The target was the plasmid stabilization system protein ParE, from Sphingobacteriaceae.

Target sequence: MSLPILWTDEAKETFDNTLIQIEHKWGTSSAAKFVSQANRTLNTITLQPYLFKASYTSNVRQAFITKQTSMFYEVHSTYIAVLFFWDNRQEPIL

Starting nanobody, numbered sequentially along the chain: QVQLVESGGGLVQAGGSLRLSCAASGSISSFLATGWYRQAPGKQRELVAAITSTGRIIYADSVKGRFTLSRDNAKNTVYLQMNSLKPEDTAVYYCNVWDVRDYWGQGTQVTVSS

Predicted starting complex, target first:
């Protein structure tokens, strides 16, 4: 049985910022594709919450949406928390 | 649990217009994006238009300038106004909402004849 997803305010803001950057840099087609890819990744983690491995030092997991963008999340006993979206070309935070 | 009901599909001549509606049964508060996908026979489902939780709207290139997504929060409904319809817009259109889970409507057929 899949776990419900809860969104932090930071996740909502970083998702929007990522969309803005993608649309600005690569156009609306790329931004639309990113939304579809994020949707598919969310479905995957609701069915397989542990598919992406956790950080050595935390319970935070990194799901790759694209080569350029990851979604960070935690698995809790009754829900999955989506924490933020991150540009993979920046210094790794985990 | 969220239930989605699409309406507004049908048969229309090229150049015509249709307005799709997606009514949600319940508050949509925790989501990534709400919008419309479509699937033509033999093709994969593709995003048409979506609105994010902060109000940003994204359109596929193939519909930009012709389709307009809007939201009526009081009615818990999302609309897709489709103008200047082309035969290649023929597809089943699905409403998608991310609340605590991924919810899909049953689909509404849009057929654009020459």
């Amino acid at each position: 049985m899949s776990l419900p997803i809860l969104w932090t305010d930071e996740a909502k803001e970083t998702f929007d910022n990522t969309l803005i950057q993608i649309e600005h840099k690569w156009g609306t087609s790329s931004a639309a594709k990113f939304v579809s890819q994020a949707n598919r990744t969310l479905n995957t983690i609701t069915l397989q919450p542990y598919l992406f491995k956790a950080s050595y030092t935390s319970n935070v997991r990194q799901a790759f949406i694209t080569k350029q963008t990851s979604m960070f999340y935690e698995v809790h006993s009754t829900y999955i928390a989506v924490l933020f979206f991150w540009d993979n070309r920046q210094e790794p935070i985990l | 649990q969220v239930q989605l009901v699409e309406s507004g599909g049908g048969l229309v001549q090229a150049g015509g217009s249709l307005r799709l509606s997606c009514a949600a049964s319940g508050s949509i508060s925790s989501f990534l994006a709400t919008g419309w996908y479509r699937q033509a026979p033999g093709k994969q489902r593709e995003l048409v238009a979506a609105i994010t939780s902060t109000g940003r709207i994204i359109y596929a290139d193939s519909v930009k300038g012709r389709f307009t997504l809007s939201r009526d929060n009081a009615k818990n409904t999302v609309y897709l106004q489709m103008n200047s319809l082309k035969p290649e817009d023929t597809a089943v259109y699905y409403c998608n909402v991310w609340d605590v889970r991924d919810y899909w409507g049953q689909g509404t057929q849009v057929t654009v004849s020459s």

All structures and outcomes described here were computed rather than measured, so every statement about binding is a prediction.

The first trial put tryptophan in place of Ile58, in the binder's CDR2, and the predicted effect on binding was strongly unfavorable. Isoleucine had rested against the target's Leu19, Ala31 and Ala32, whereas the variant could not be placed on the target with confidence. The indole ring was probably too bulky for this helical surface. The starting sequence remained the working design.

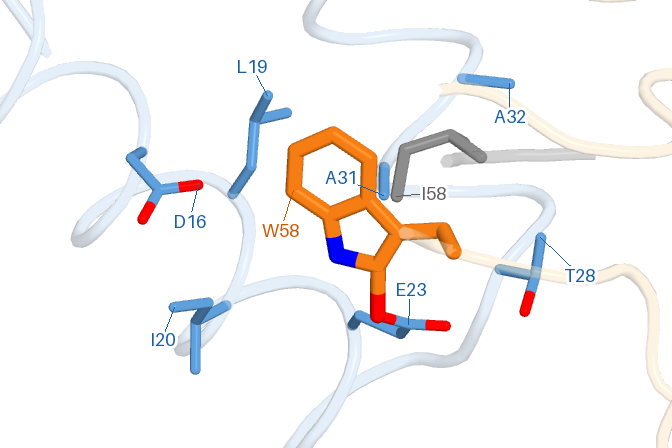
Tryptophan in place of binder Ile58, near target Leu19, Ala31 and Ala32, with the old side chain gray, the new one orange and target residues blue. Throughout, dashed lines are the polar contacts of just the one model drawn; the text follows the consensus of the predictions, so the two can differ.

The second trial put phenylalanine in place of the binder's Leu32 (CDR1), proline in place of Thr52 (CDR2) and phenylalanine in place of Ile58. Judged against the working design, the predicted hold on the target was far looser. Leu32 had packed against the target's Trp7 and Phe15, and Thr52 had hydrogen-bonded to its Asp16. No reliable complex emerged. Proline lacks threonine's hydroxyl and either new ring might have crowded the interface, but their effects could not be separated.

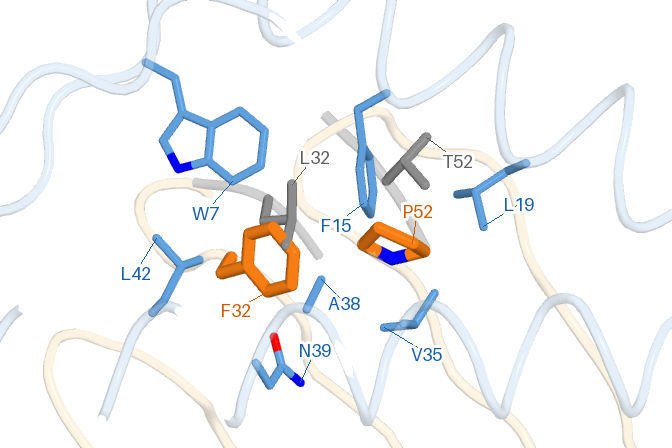
Phenylalanine in place of binder Leu32 and proline in place of Thr52, with target Trp7, Phe15 and Leu19.

Next came asparagine in place of the binder's Leu32, with serine in place of Thr54 and lysine in place of Arg56 in CDR2. The model suggested that together they greatly hindered recognition. Thr54 had hydrogen-bonded to the target's Asp16, while Arg56 had lain against its Ile20 and formed a salt bridge with its Glu23. The variant's position was uncertain. The CDR2 replacements were conservative, making the loss of hydrophobic leucine a plausible but unproven cause.

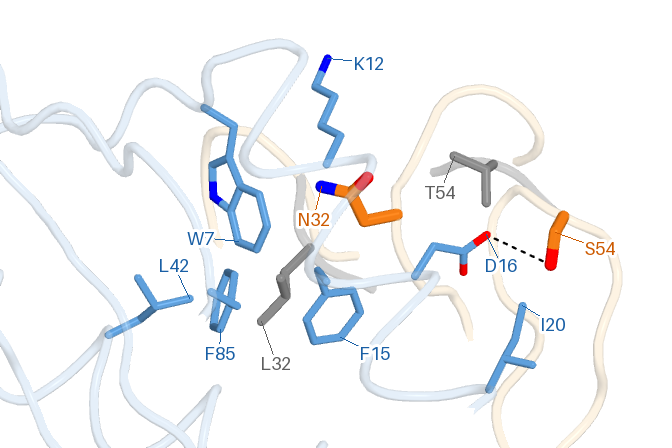
Asparagine in place of binder Leu32 and serine in place of Thr54, with target Trp7, Phe15 and Asp16.

With asparagine in place of Asp102 in CDR3, the binder was predicted to gain a great deal of affinity. Aspartate had hydrogen-bonded to the target's Asn43. Asparagine kept that bond, packed against the same residue and also bonded to the target's Asn39. An amide can both donate and accept hydrogen bonds, which probably suited these neighboring amides better than a carboxylate did. The binder's Arg56 also gained a salt bridge to target Asp16. This variant became the working design.

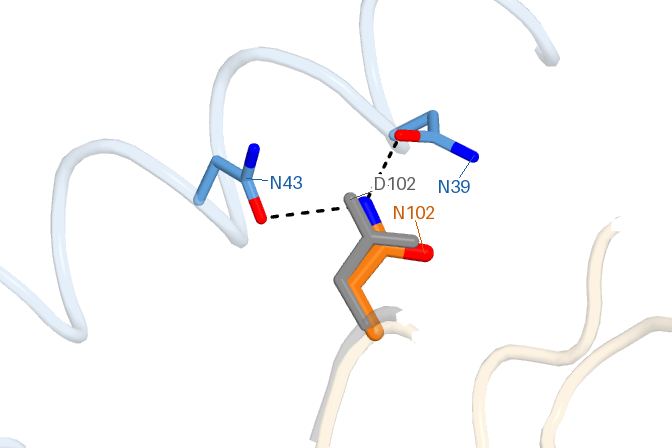
Asparagine in place of binder Asp102, with target Asn39 and Asn43.

Asparagine in place of Ser30, in the binder's CDR1, had a favorable predicted effect. Serine had only grazed the target's Trp7 and Lys12, whereas asparagine packed against the first and hydrogen-bonded to the second, presumably thanks to its longer reach. Elsewhere, the binder's framework residue Tyr37 met target Ser36, and the salt bridge from Arg56 to target Asp16 disappeared. Asn30 was carried forward.

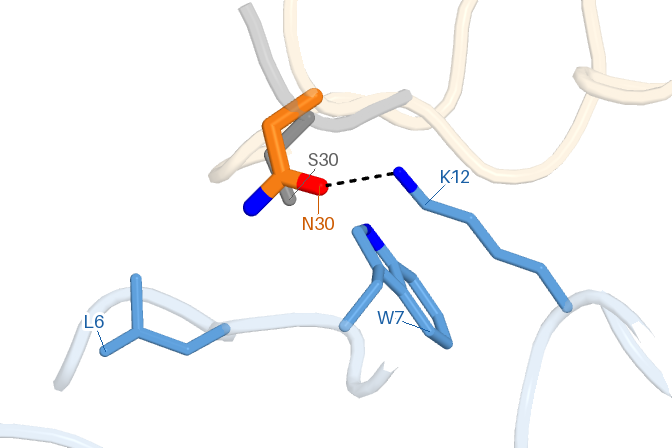
Asparagine in place of binder Ser30, with target Trp7 and Lys12.

The sixth trial put threonine in place of the binder's Ala33 and isoleucine in place of Thr34, both in CDR1, and alanine in place of Val100 in CDR3. The modelled hold was looser than the working design's. Thr33 packed against the target's Val35, where alanine had only brushed its Phe15, and position 34 made no lasting contact in either form. Ala100 lost valine's backbone hydrogen bond with the target's strand at Ile5. The binder shifted, and its Asn30 left target Trp7 and Lys12. These losses apparently outweighed the new contacts, and the replacements were dropped.

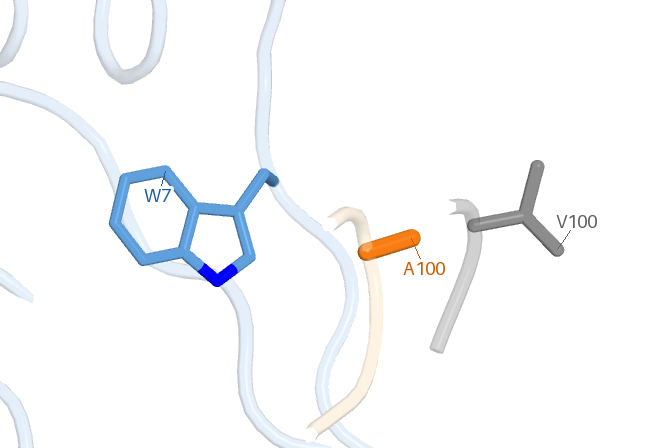
Alanine in place of binder Val100, near target Trp7, with the old binder laid onto the new pose.

Leucine in place of Trp98, in the binder's CDR3, was predicted to hinder recognition severely. Tryptophan had spanned the target's Ile5, Trp7, Asn39, Leu42 and Asn43 and hydrogen-bonded to the backbone of Asn39. Leucine reached only Phe15, Asn39 and Leu42 on the target, and the binder's Asn30 lost its contacts. The site appeared to need the broad ring and its hydrogen-bond donor, so tryptophan stayed.

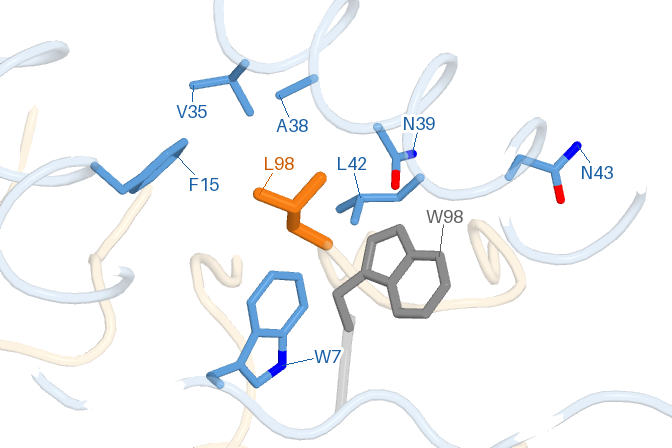
Leucine in place of binder Trp98, with target Trp7, Phe15, Asn39 and Leu42.

With glutamine in place of Asn30, arginine in place of Leu32 and tyrosine in place of Asn96 (CDR3), the binder lost much of its predicted affinity. Leu32 had sat among the target's Trp7, Phe15 and Phe85, and Asn96 had hydrogen-bonded to its Asn39. No dependable arrangement was found for the variant. Burying a charge among those rings could have been costly, although all three side chains had grown and any might have interfered.

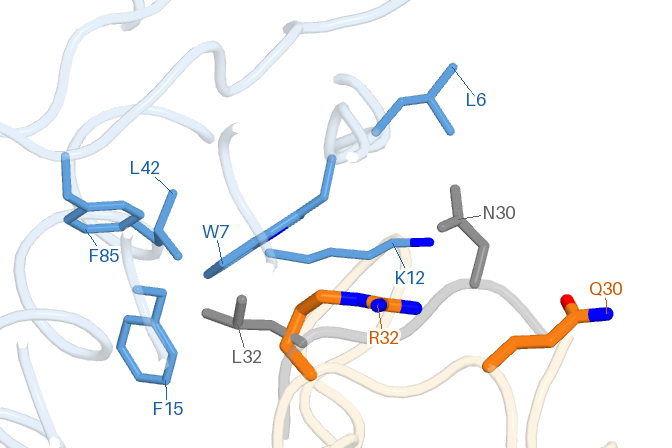
Arginine in place of binder Leu32 and glutamine in place of Asn30, with target Trp7, Lys12, Phe15 and Phe85.

The ninth trial tested glutamate in place of the binder's Asn96, and its computed effect was strongly unfavorable. Asparagine's hydrogen bond to the target's Asn39 vanished, and glutamate found no steady partner. The binder's Tyr37 also lost its bond to that residue, while Trp98 lost target Ile5 and Trp7. A longer, charged side chain seemed to disturb the whole network around Asn39, and it was not kept.

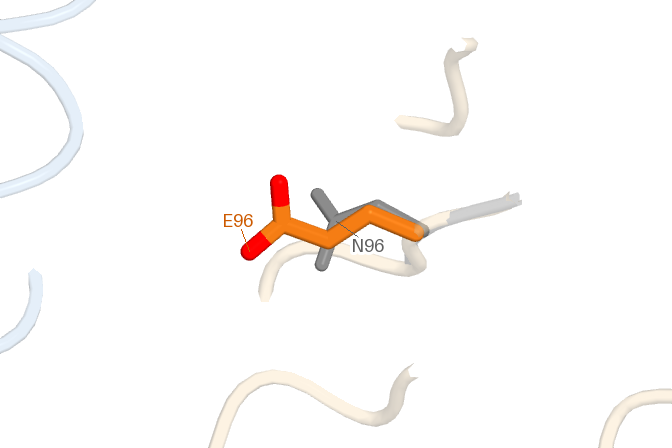
Glutamate in place of binder Asn96, with the old binder laid onto the new pose and no target residue close enough to draw.

In the binder's CDR1, valine in place of Asn30, glutamine in place of Phe31 and glutamine in place of Leu32 gave a far looser predicted hold than the working design had. None of the new residues kept steady contact with the target. Phe31 had been marginal, but Asn30 and Leu32 had engaged the target's Trp7, Lys12, Phe15 and Phe85. Exchanging their polar and hydrophobic characters probably detached the loop. The binder's Asp99 also lost its backbone hydrogen bond to target Trp7.

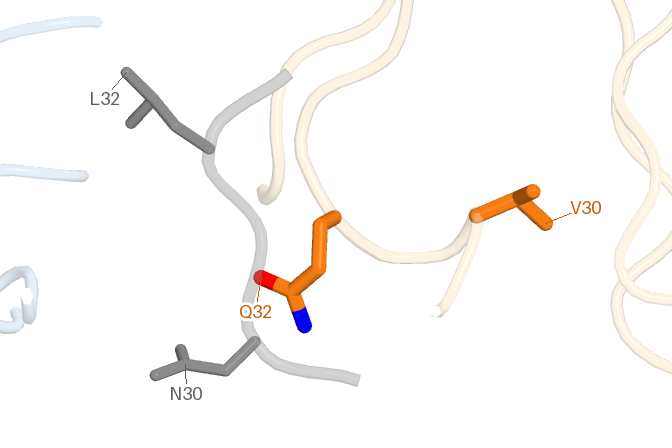
Glutamine in place of binder Leu32 and valine in place of Asn30, with the old binder laid onto the new pose and no target residue close enough to draw.

In CDR3, the model suggested that methionine in place of the binder's Asp99, tryptophan in place of Val100 and aspartate in place of Asn102 greatly hindered recognition. Met99 preserved the backbone bond to the target's Trp7, but Trp100 packed against its Ile5 without valine's backbone pairing. Asp102 retained target Asn39 and lost Asn43. Undoing the fourth trial's replacement probably contributed, though it was not tested alone here. The working design was unchanged.

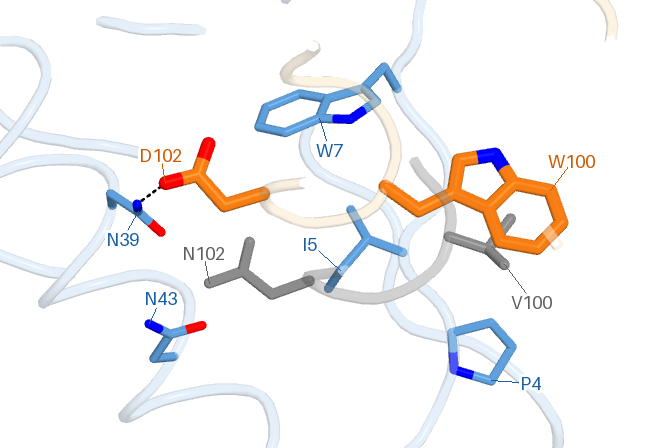
Tryptophan in place of binder Val100 and aspartate in place of Asn102, with target Ile5, Asn39 and Asn43.

With lysine in place of Arg56, the binder kept about the same predicted affinity. Arginine had lain against the target's Leu19 and Ile20. Lysine retained Ile20 and formed a salt bridge with target Glu23, apparently an even trade. This tolerance hinted that the other replacements explained the third trial's result. Arginine was retained.

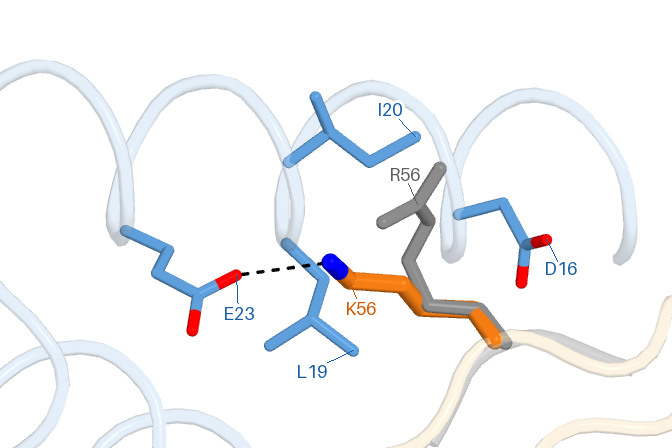
Lysine in place of binder Arg56, with target Leu19, Ile20 and Glu23.

The thirteenth trial combined threonine in place of the binder's Ala33, lysine in place of Thr54 and glutamate in place of Asp99, with a favorable predicted effect. Thr33 packed against the target's Phe15, which alanine had scarcely reached. Lys54 gave up threonine's hydrogen bond to target Asp16 but lay along Lys12, Glu13 and Asp16, forming a salt bridge with Glu13. Glu99 kept the backbone bond to target Trp7, and Arg56 regained its salt bridge to target Asp16. Added positive charge plausibly suited this acidic stretch of helix, but no replacement could be credited alone. All three entered the working design.

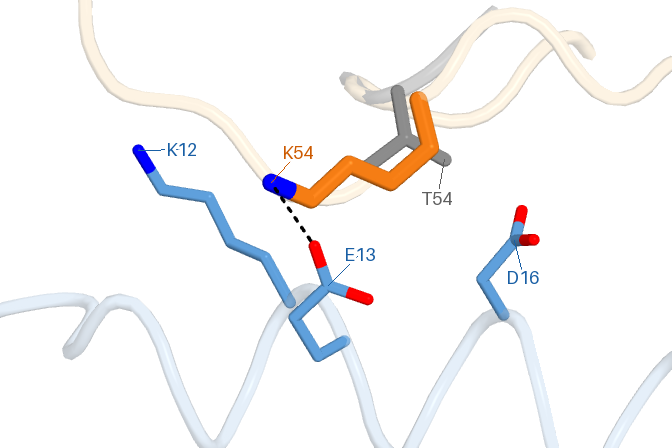
Lysine in place of binder Thr54, with target Lys12, Glu13 and Asp16.

Serine in place of the binder's Asn102 made the modelled hold far looser than that of the new working design. Asparagine had bridged the target's Asn39 and Asn43, whereas serine only skimmed Asn43. The binder's Asn96 and Trp98 also lost their hydrogen bonds to target Asn39. Serine was probably too short to support this network, and asparagine stayed.

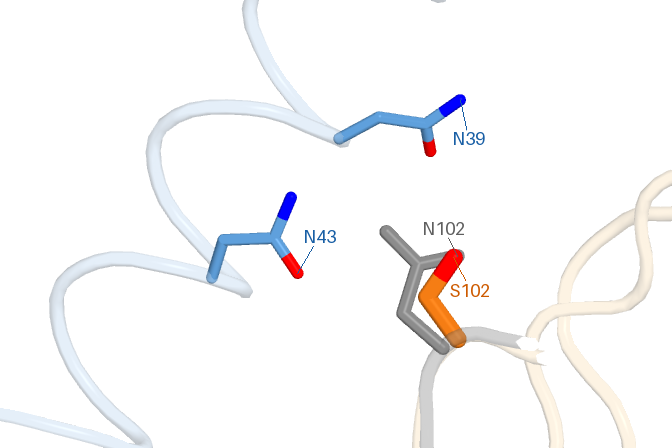
Serine in place of binder Asn102, with target Asn39 and Asn43.

Serine in place of the binder's Asn30, aspartate in place of Glu99 and serine in place of Asn102 were together predicted to impair recognition severely. Ser30 lost the hydrogen bond to the target's Lys12, Ser102 made only glancing contact with its Asn39, and the binder shifted. Asp99 preserved the backbone bond to target Trp7. The result fitted the earlier single replacements, which had favored asparagine over serine at both 30 and 102, and the variant was set aside.

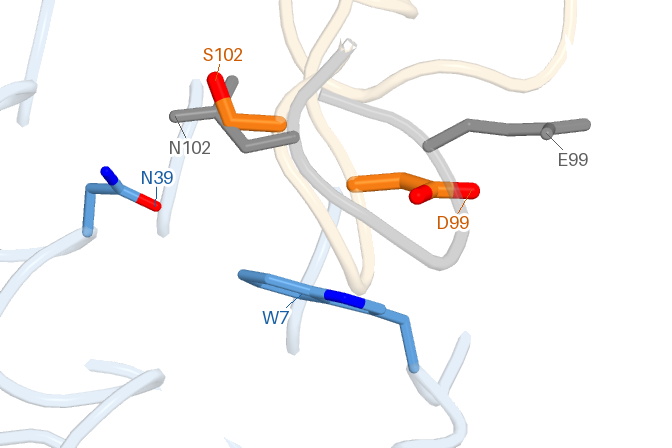
Serine in place of binder Asn102 and aspartate in place of Glu99, near target Trp7 and Asn39, with the old binder laid onto the new pose.

With valine in place of Thr33, the binder's computed affinity was essentially unchanged. Both side chains packed against the target's Phe15. Their similar branched shape seemed to matter more than threonine's hydroxyl, and the working design kept threonine.

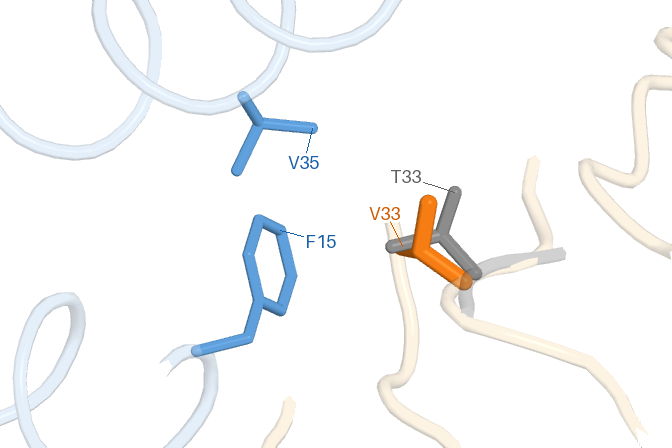
Valine in place of binder Thr33, with target Phe15 and Val35.

Isoleucine in place of the binder's Leu32 was predicted to be unfavorable. Leucine had contacted the target's Trp7, Phe15 and Phe85, while isoleucine kept Trp7 and met Lys12 but lost the phenylalanines. The binder's Asn30 and Tyr37 also lost their hydrogen bonds. Branching nearer the backbone probably fitted this aromatic cluster less well, so leucine stayed.

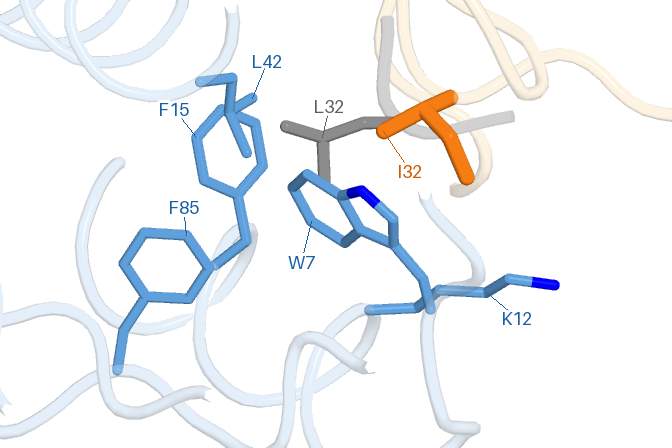
Isoleucine in place of binder Leu32, with target Trp7, Lys12, Phe15 and Phe85.

The best design overall was therefore the one from the thirteenth trial, carrying Asn30, Thr33, Lys54, Glu99 and Asn102. Its interface was modelled with confidence, and it was predicted to bind far better than the starting nanobody.

Final sequence: QVQLVESGGGLVQAGGSLRLSCAASGSISNFLTTGWYRQAPGKQRELVAAITSKGRIIYADSVKGRFTLSRDNAKNTVYLQMNSLKPEDTAVYYCNVWEVRNYWGQGTQVTVSS

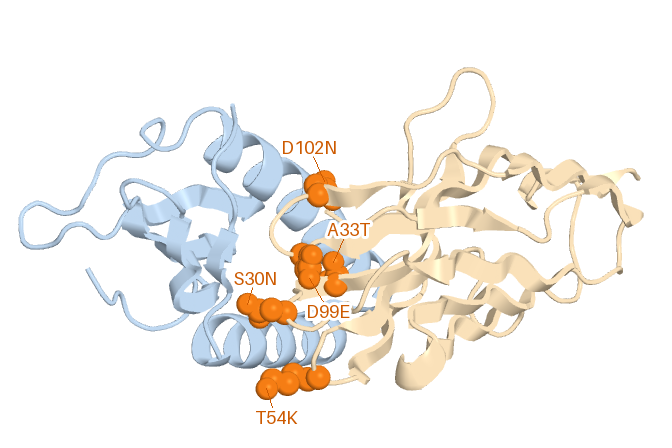
The whole final complex, with the target pale blue, the binder pale orange and side chains that differ from the start shown as orange spheres.

Taken together, the predictions favored a binder that surrounded the target's Asn39 and Asn43 with neutral hydrogen-bonding groups: asparagine at 96 and 102 and tryptophan at 98, supported by Tyr37. In CDR1 they favored asparagine at 30 to reach target Lys12 and leucine at 32 for the target's aromatic cluster, with threonine or valine at 33. In CDR2, the favored design kept isoleucine at 58 and set lysine at 54 and arginine at 56 against the target's acidic helix, although lysine had served equally well at 56. Its Val100 paired through the backbone with the target's strand at Ile5.

The predictions argued against glutamate at binder position 96, aspartate or serine at 102, leucine at 98, tryptophan at 58 and even isoleucine at 32. Polar or aromatic residues at 32 and replacements of Val100 also fared poorly, though these were tried only alongside other changes.